The target is the type VII secretion system protein EssD-like domain-containing protein from Rathayibacter toxicus.

Target sequence: MAGEFDYIYTTDANGFISRFHADELHLTERDERLRHNPNTPGKEPDDHAGHLAGDRFGGSPDLDNLVSQLKDVNLSKYKKIENEWARALDPKQPGGPKKVEVDVKITNDPATGRPIEFQVEYKIGEDYFKKTIPNS

Starting minibinder sequence: MKWKIVAFARITDPDGKRYVIVLAKNEKGEYLLLFVALDGPPIKFVRVKAKNAEEALEKGKRMFKNLELEPTEEEKEEARRRAERFLRRYYGR

This is the structural model for those sequences.
Amino acid sequence: MAGEFDYIYTTDANGFISRFHADELHLTERDERLRHNPNTPGKEPDDHAGHLAGDRFGGSPDLDNLVSQLKDVNLSKYKKIENEWARALDPKQPGGPKKVEVDVKITNDPATGRPIEFQVEYKIGEDYFKKTIPNS
Amino acid sequence: MKWKIVAFARITDPDGKRYVIVLAKNEKGEYLLLFVALDGPPIKFVRVKAKNAEEALEKGKRMFKNLELEPTEEEKEEARRRAERFLRRYYGR
């Protein structure tokens, strides 16, 4: 169940996750939330271990899907975008669910591996979106 | 969680970049494909559902159009070292 879809990740030259890509995002079939590893690279006191692919999208609870996100980024800025994805994928929405493609690029602090910035690109049906989220 | 390397393959993507696929399996029977670039430091990785190692490796090979023969022993050893460092970082090995 964990890591239940073919989402692709890339590391940067220092071995820190710098890209998450889903050709097609999916809603998980799991009933249960998975407890995640909190020990993400470069974590500071006000950070959460934030999912790149959220648990509701079948994202892994292991460090291979987690980065250090400022709590406001995790709980608000990134989550609002995830809510757009979840609504688009909801089979009950008028017109039925739409295909969601996601590409998240991460600029990391080269010394610590803590994300400096997220560039979140996504396509819902035929509509394209790009959001830049500073991790500050 | 312990992960073991269980298979290798060598592939070339459409842009001519060369990779060793390193297939790892954990204690729960879950599979991880690591695409270890021979021409650079980046690693691409994806968790895959598969009933066995052969199926998991085939999924990795289908992600690229060009297949090459078996990697050399030197290529395998380099990919193993990089894969083991990755596994330690992300899973504690």

Every structure and binding outcome described here is a computational prediction, not a measurement.

The first candidate introduces P42E, K44E and V46S into the starting binder, and is disfavored by the calculation. Position 42 only grazes the target's T10 and T11, before and after. On the binder's fourth strand, E44 stays against target T10 and removes the like-charge pairing with target R19. S46 trades valine's contacts with target D6 and Y7 for a hydrogen bond to the Y7 backbone and contact with I8. The mutations cannot be judged separately, and the starting design remains the baseline.

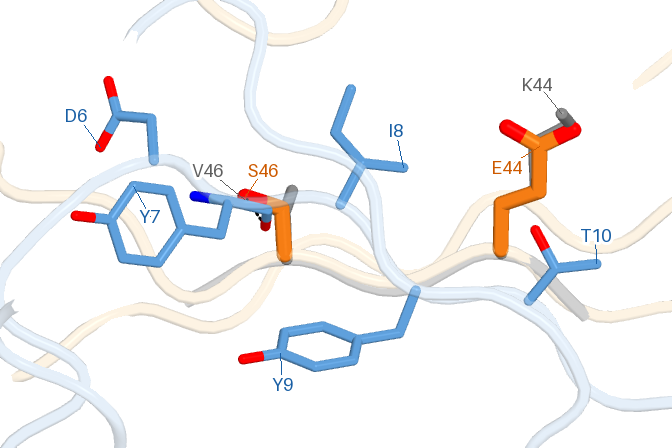
V46S and K44E beside target residues D6 through T10, with old side chains in gray, new ones in orange and the target in blue. The close-ups each come from a single predicted structure, whose polar contacts are dashed; the discussion ignores those that don't recur across predictions.

A24V, on the binder's second strand, leaves predicted binding about the same. Neither alanine nor the larger valine keeps steady contact with the target, and the mutation is not adopted.

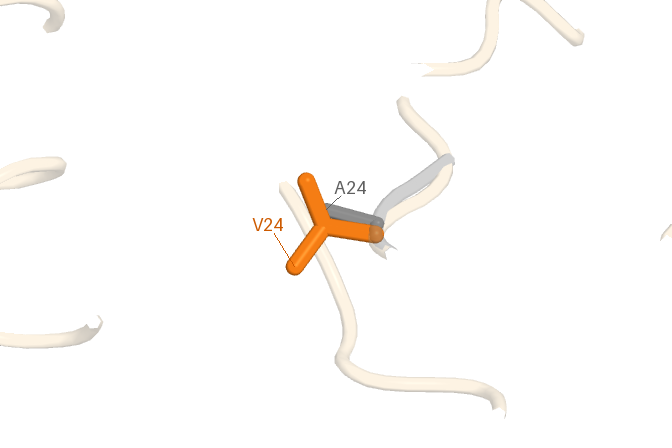
A24V, with no target residue near enough to draw.

The next candidate combines A24V with K44M and L67I, and comes out ahead in the prediction. Binder positions 24 and 67 make no lasting target contact. K44 lay against target T10, near the positive R19, whereas M44 rests on target I8. Binder R47 also loses contact with target G3. Replacing an awkward charge with a hydrophobic contact is a plausible benefit, but K44M is not isolated here. All three mutations enter the baseline.

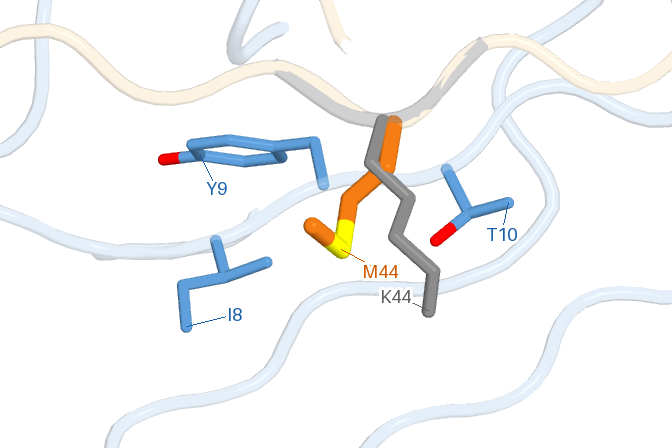
K44M with target I8, Y9 and T10.

E30R, on the binder's third strand, is predicted to boost binding. The glutamate touched target M1 and hydrogen bonded to the A2 backbone, while the arginine has no steady partner on the target. These contacts do not explain the gain. E30R is carried forward.

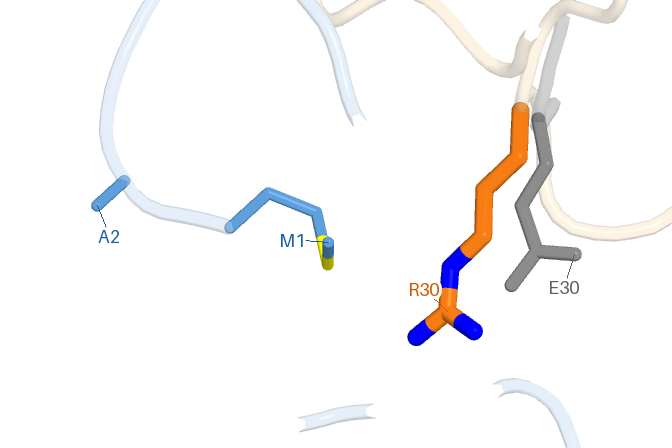
E30R with target M1 and A2.

With F45G, predicted binding is much weaker. Binder F45 pairs its backbone with target Y9 and sets its ring among target Y9, T11, I17 and D64. With glycine there, the prediction finds no reliable bound arrangement. Removing the ring and making the strand more flexible probably takes away a central anchor. F45 stays.

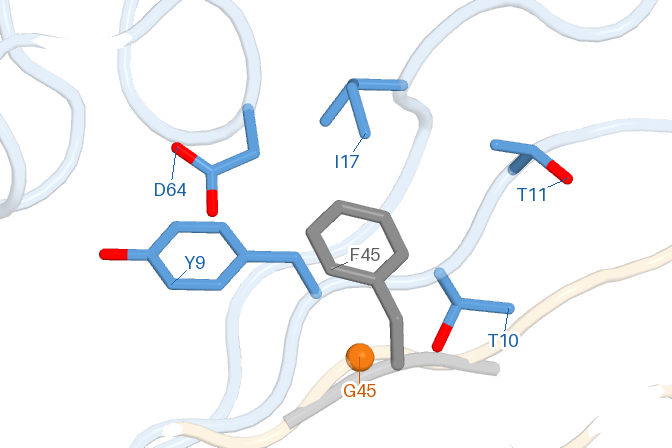
F45G with target Y9, T10, T11, I17 and D64.

F45W comes out behind in the prediction. Tryptophan keeps the backbone pairing with target Y9 and the same neighbors, and also reaches target T10. The added contact brings no benefit, which suggests that the site suits the size and shape of phenylalanine better than a bulkier ring. The baseline is unchanged.

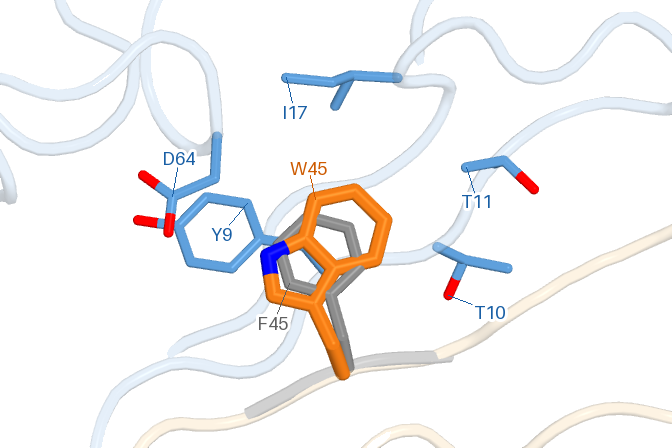
F45W with target Y9, T10, T11, I17 and D64.

Together, I43Q, R62H and Y90R are predicted to diminish binding. Q43 preserves the backbone hydrogen bonds to target T11, and binder position 62 stays off the interface. On the second helix, Y90 hydrogen bonded to the backbone of target G15 and I17 and leaned on I17 and L63. Arginine keeps G15 and L63 but loses I17. Binder M44 also shifts from target I8 to T10, and binder R89 leaves target F16. The lost I17 contacts may matter, though blame cannot be assigned. None of the mutations is kept.

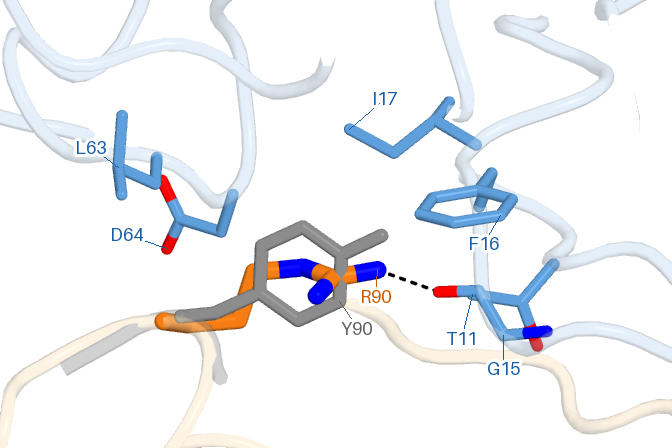
Y90R with target T11, G15, F16, I17, L63 and D64.

A candidate carrying I43V, V46S and Y90L is strongly disfavored by the calculation. V43 retains the hydrogen bonds to target T11. S46 bonds to the target's Y7 backbone but gives up valine's packing against D6, Y7 and I8. L90 touches target L63 and D64, with no hydroxyl for the bonds to G15 and I17. Binder M63 loses target I8, while binder M44 gains T10. Thinner packing along both strand and helix may contribute, and the baseline holds.

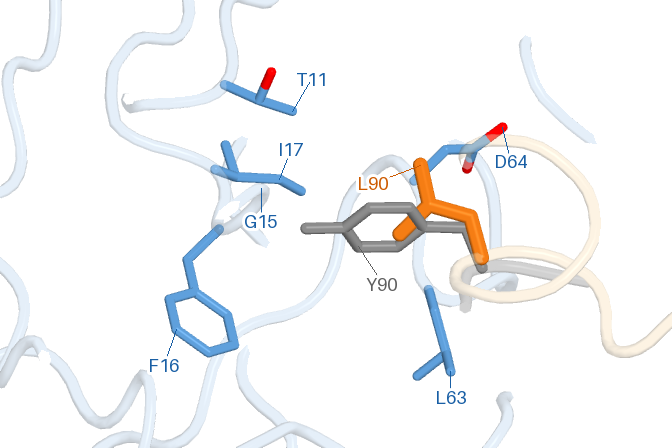
Y90L with target T11, G15, F16, I17, L63 and D64.

V48T, in the loop after the binder's fourth strand, makes predicted binding much weaker. Valine has no steady target contact in this baseline, while threonine forms a hydrogen bond to target D6. The contacts do not account for the loss, but they show that an extra hydrogen bond need not help. V48 stays.

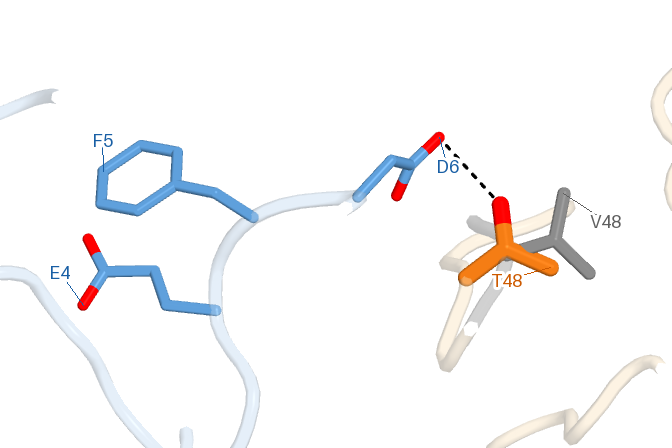
V48T with target E4, F5 and D6.

K25E, on the binder's second strand, is favored by the calculation. Neither side chain is in steady contact with the target, so any effect of the charge reversal is presumably indirect, perhaps through the binder's own fold. K25E joins the baseline.

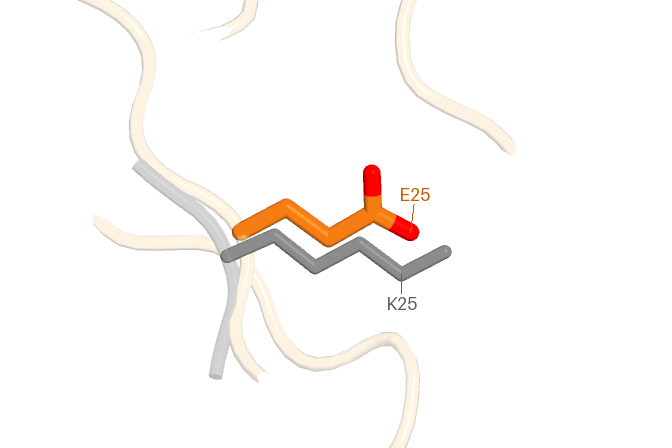
K25E, with no target residue within drawing distance.

Y90L, now tested alone, comes out behind in the prediction. Leucine still meets target L63 and D64, but loses the contact with I17 and the hydrogen bonds to the G15 and I17 backbone. Binder F45 also loses target I17, although binder R47 and R89 pick up target G3 and G15, respectively. Tyrosine seems suited here because it offers both a ring for packing and a hydroxyl for the target's exposed backbone. It is retained.

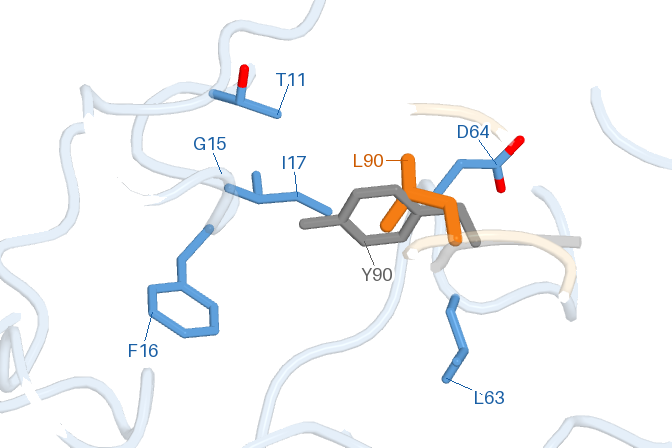
Y90L with target T11, G15, F16, I17, L63 and D64.

P41K is predicted to diminish binding sharply. Proline and lysine both rest against target A13, so the contacts offer no explanation. Proline may be holding the loop before the binder's fourth strand in a useful shape. The baseline keeps it.

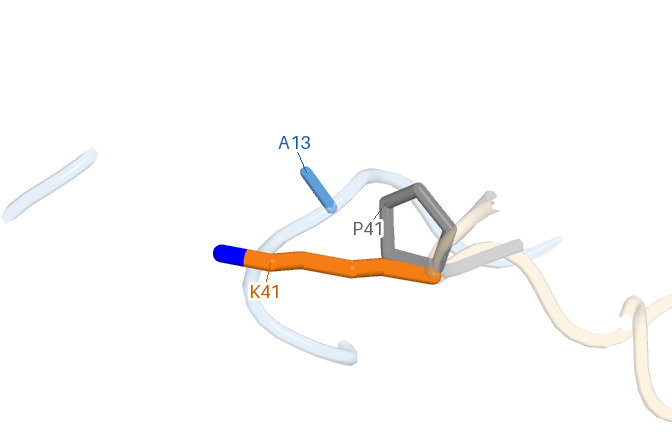
P41K with target A13.

For P42V, in the same loop, predicted binding is far weaker. Proline merely brushes target T10 and T11, whereas valine settles against T11. Since closer contact accompanies a poorer result, the proline's value may again lie in restraining the backbone. The mutation is dropped.

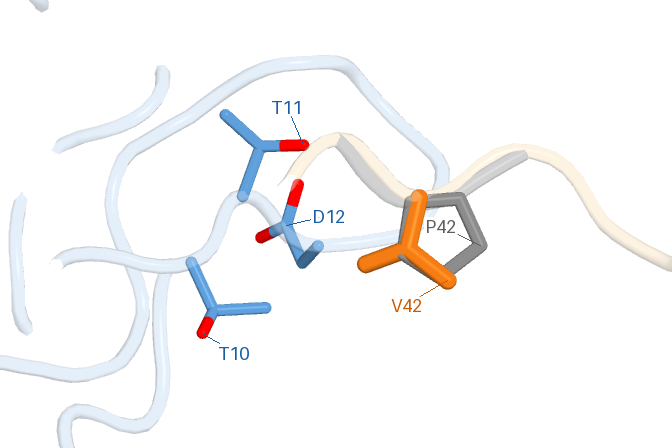
P42V with target T10, T11 and D12.

The Y91E candidate falls far behind in the prediction. On the binder's second helix, Y91 lies against target D62 and D64 and hydrogen bonds to D64. Glutamate loses these contacts and only skims target N37, plausibly because the two aspartates repel it. Binder R89 gains target G15, but neighboring Y90 loses its bonds to target G15 and I17 and its packing against I17. The disruption thus spreads beyond one residue, and Y91 stays.

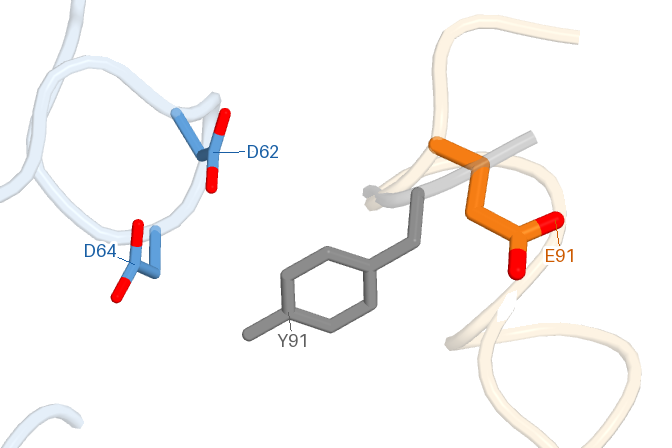
Y91E with target D62 and D64.

M44Q is disfavored by the calculation. Glutamine is similar in length to methionine and still touches target I8, but its polar amide is probably a poorer partner for that hydrophobic side chain. M44 remains in the baseline.

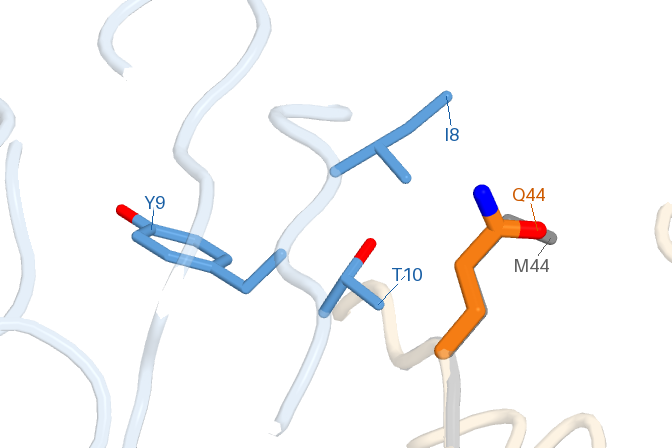
M44Q with target I8, Y9 and T10.

Combining M44A, R47L and Y91N gives much weaker predicted binding. The short A44 hardly reaches target I8, Y9 and T10. In the baseline, binder R47 pairs its backbone with target D6, hydrogen bonds to S60 and forms salt bridges with D62 and D64. Leucine exchanges all this for contact with target A2. N91 has no steady target contact. Elsewhere, binder M63 loses target I8, R89 loses F16, and Y90 loses its bond to G15. With hydrophobic and acidic patches both affected, no single cause stands out. The candidate is discarded.

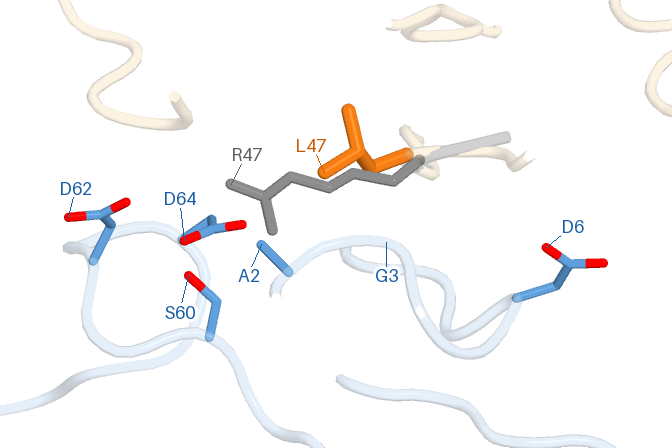
R47L with target A2, G3, D6, S60, D62 and D64.

I43S is strongly disfavored by the calculation. Serine keeps the backbone pairing with target T11 but loses a further hydrogen bond to that residue. Binder F86 also loses T11, while binder P42 moves against target T10. Isoleucine, bulky and well suited to strands, may support the local structure that presents these groups to T11. I43 is kept.

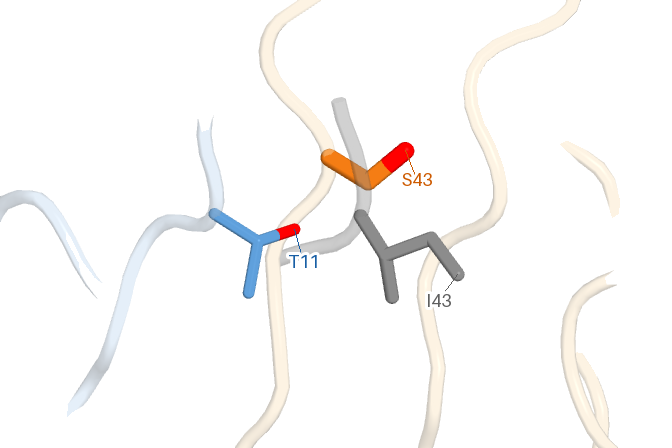
I43S with target T11.

R47N is predicted to diminish binding. Asparagine touches target A2 and hydrogen bonds to the F5 backbone, but the D6 pairing, the S60 bond and the salt bridges to D62 and D64 disappear. Like leucine before it, it lacks the reach and positive charge that this acidic loop appears to favor. R47 stays.

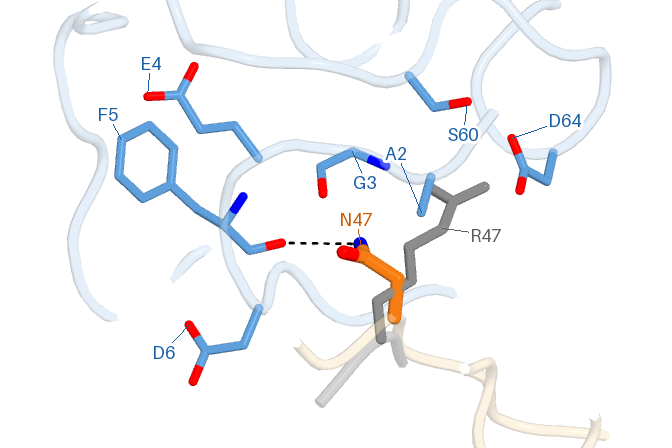
R47N with target A2 through D6, S60 and D64.

With K59N, on the binder's first helix, predicted binding is far weaker. Lysine lies along target E4 and F5 and forms a salt bridge with E4. The shorter, neutral asparagine makes no lasting contact, so both length and charge probably matter. K59 is retained.

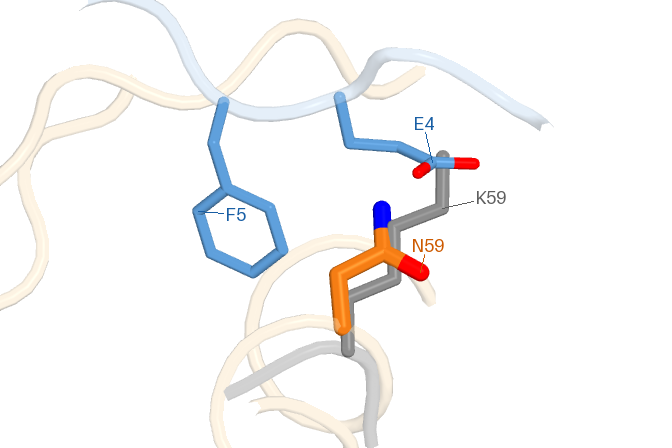
K59N with target E4 and F5.

The best design is the baseline carrying A24V, K25E, E30R, K44M and L67I. It comes out far ahead of the start in the prediction, and its interface is modelled with confidence. Of the mutated residues, only M44 makes steady contact with the target.

Final sequence: MKWKIVAFARITDPDGKRYVIVLVENEKGRYLLLFVALDGPPIMFVRVKAKNAEEALEKGKRMFKNIELEPTEEEKEEARRRAERFLRRYYGR

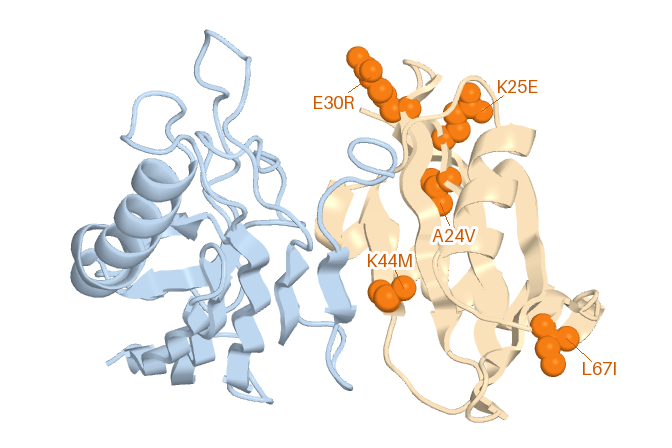
The whole final complex, with the target in pale blue, the binder in pale orange and side chains that differ from the start as orange spheres.

For this target, the predictions favor a binder strand and adjoining loop that pair backbone to backbone with the target, joining binder I43, F45, R47 and K49 to target T11, Y9, D6 and E4, respectively. They favor isoleucine at 43, hydrophobic methionine at 44 against target I8, and phenylalanine at 45 against target Y9, I17 and D64. In the final model, binder L33, V46, V48 and M63 add a nonpolar surface around target F5, with V46 and M63 also covering I8.

The target's acidic patches are predicted to prefer long, positive side chains, with binder R47 facing D62 and D64 and binder K59 facing E4. On the second helix, the predictions favor tyrosines at 90 and 91 that both pack and hydrogen bond, the first to the target's G15 and I17 backbone and the second to D64. Binder F86 and R89 complete this face against target T11 and N14 through F16.

The calculations disfavor replacing the prolines at 41 and 42, removing or enlarging the ring at 45, introducing polar side chains at 43, 44 or 48, swapping R47 or K59 for short neutral residues, and placing a negative charge at 91. They also favor the charge reversals at 25 and 30, where the new side chains make no steady target contact, so positions off the interface deserve attention too.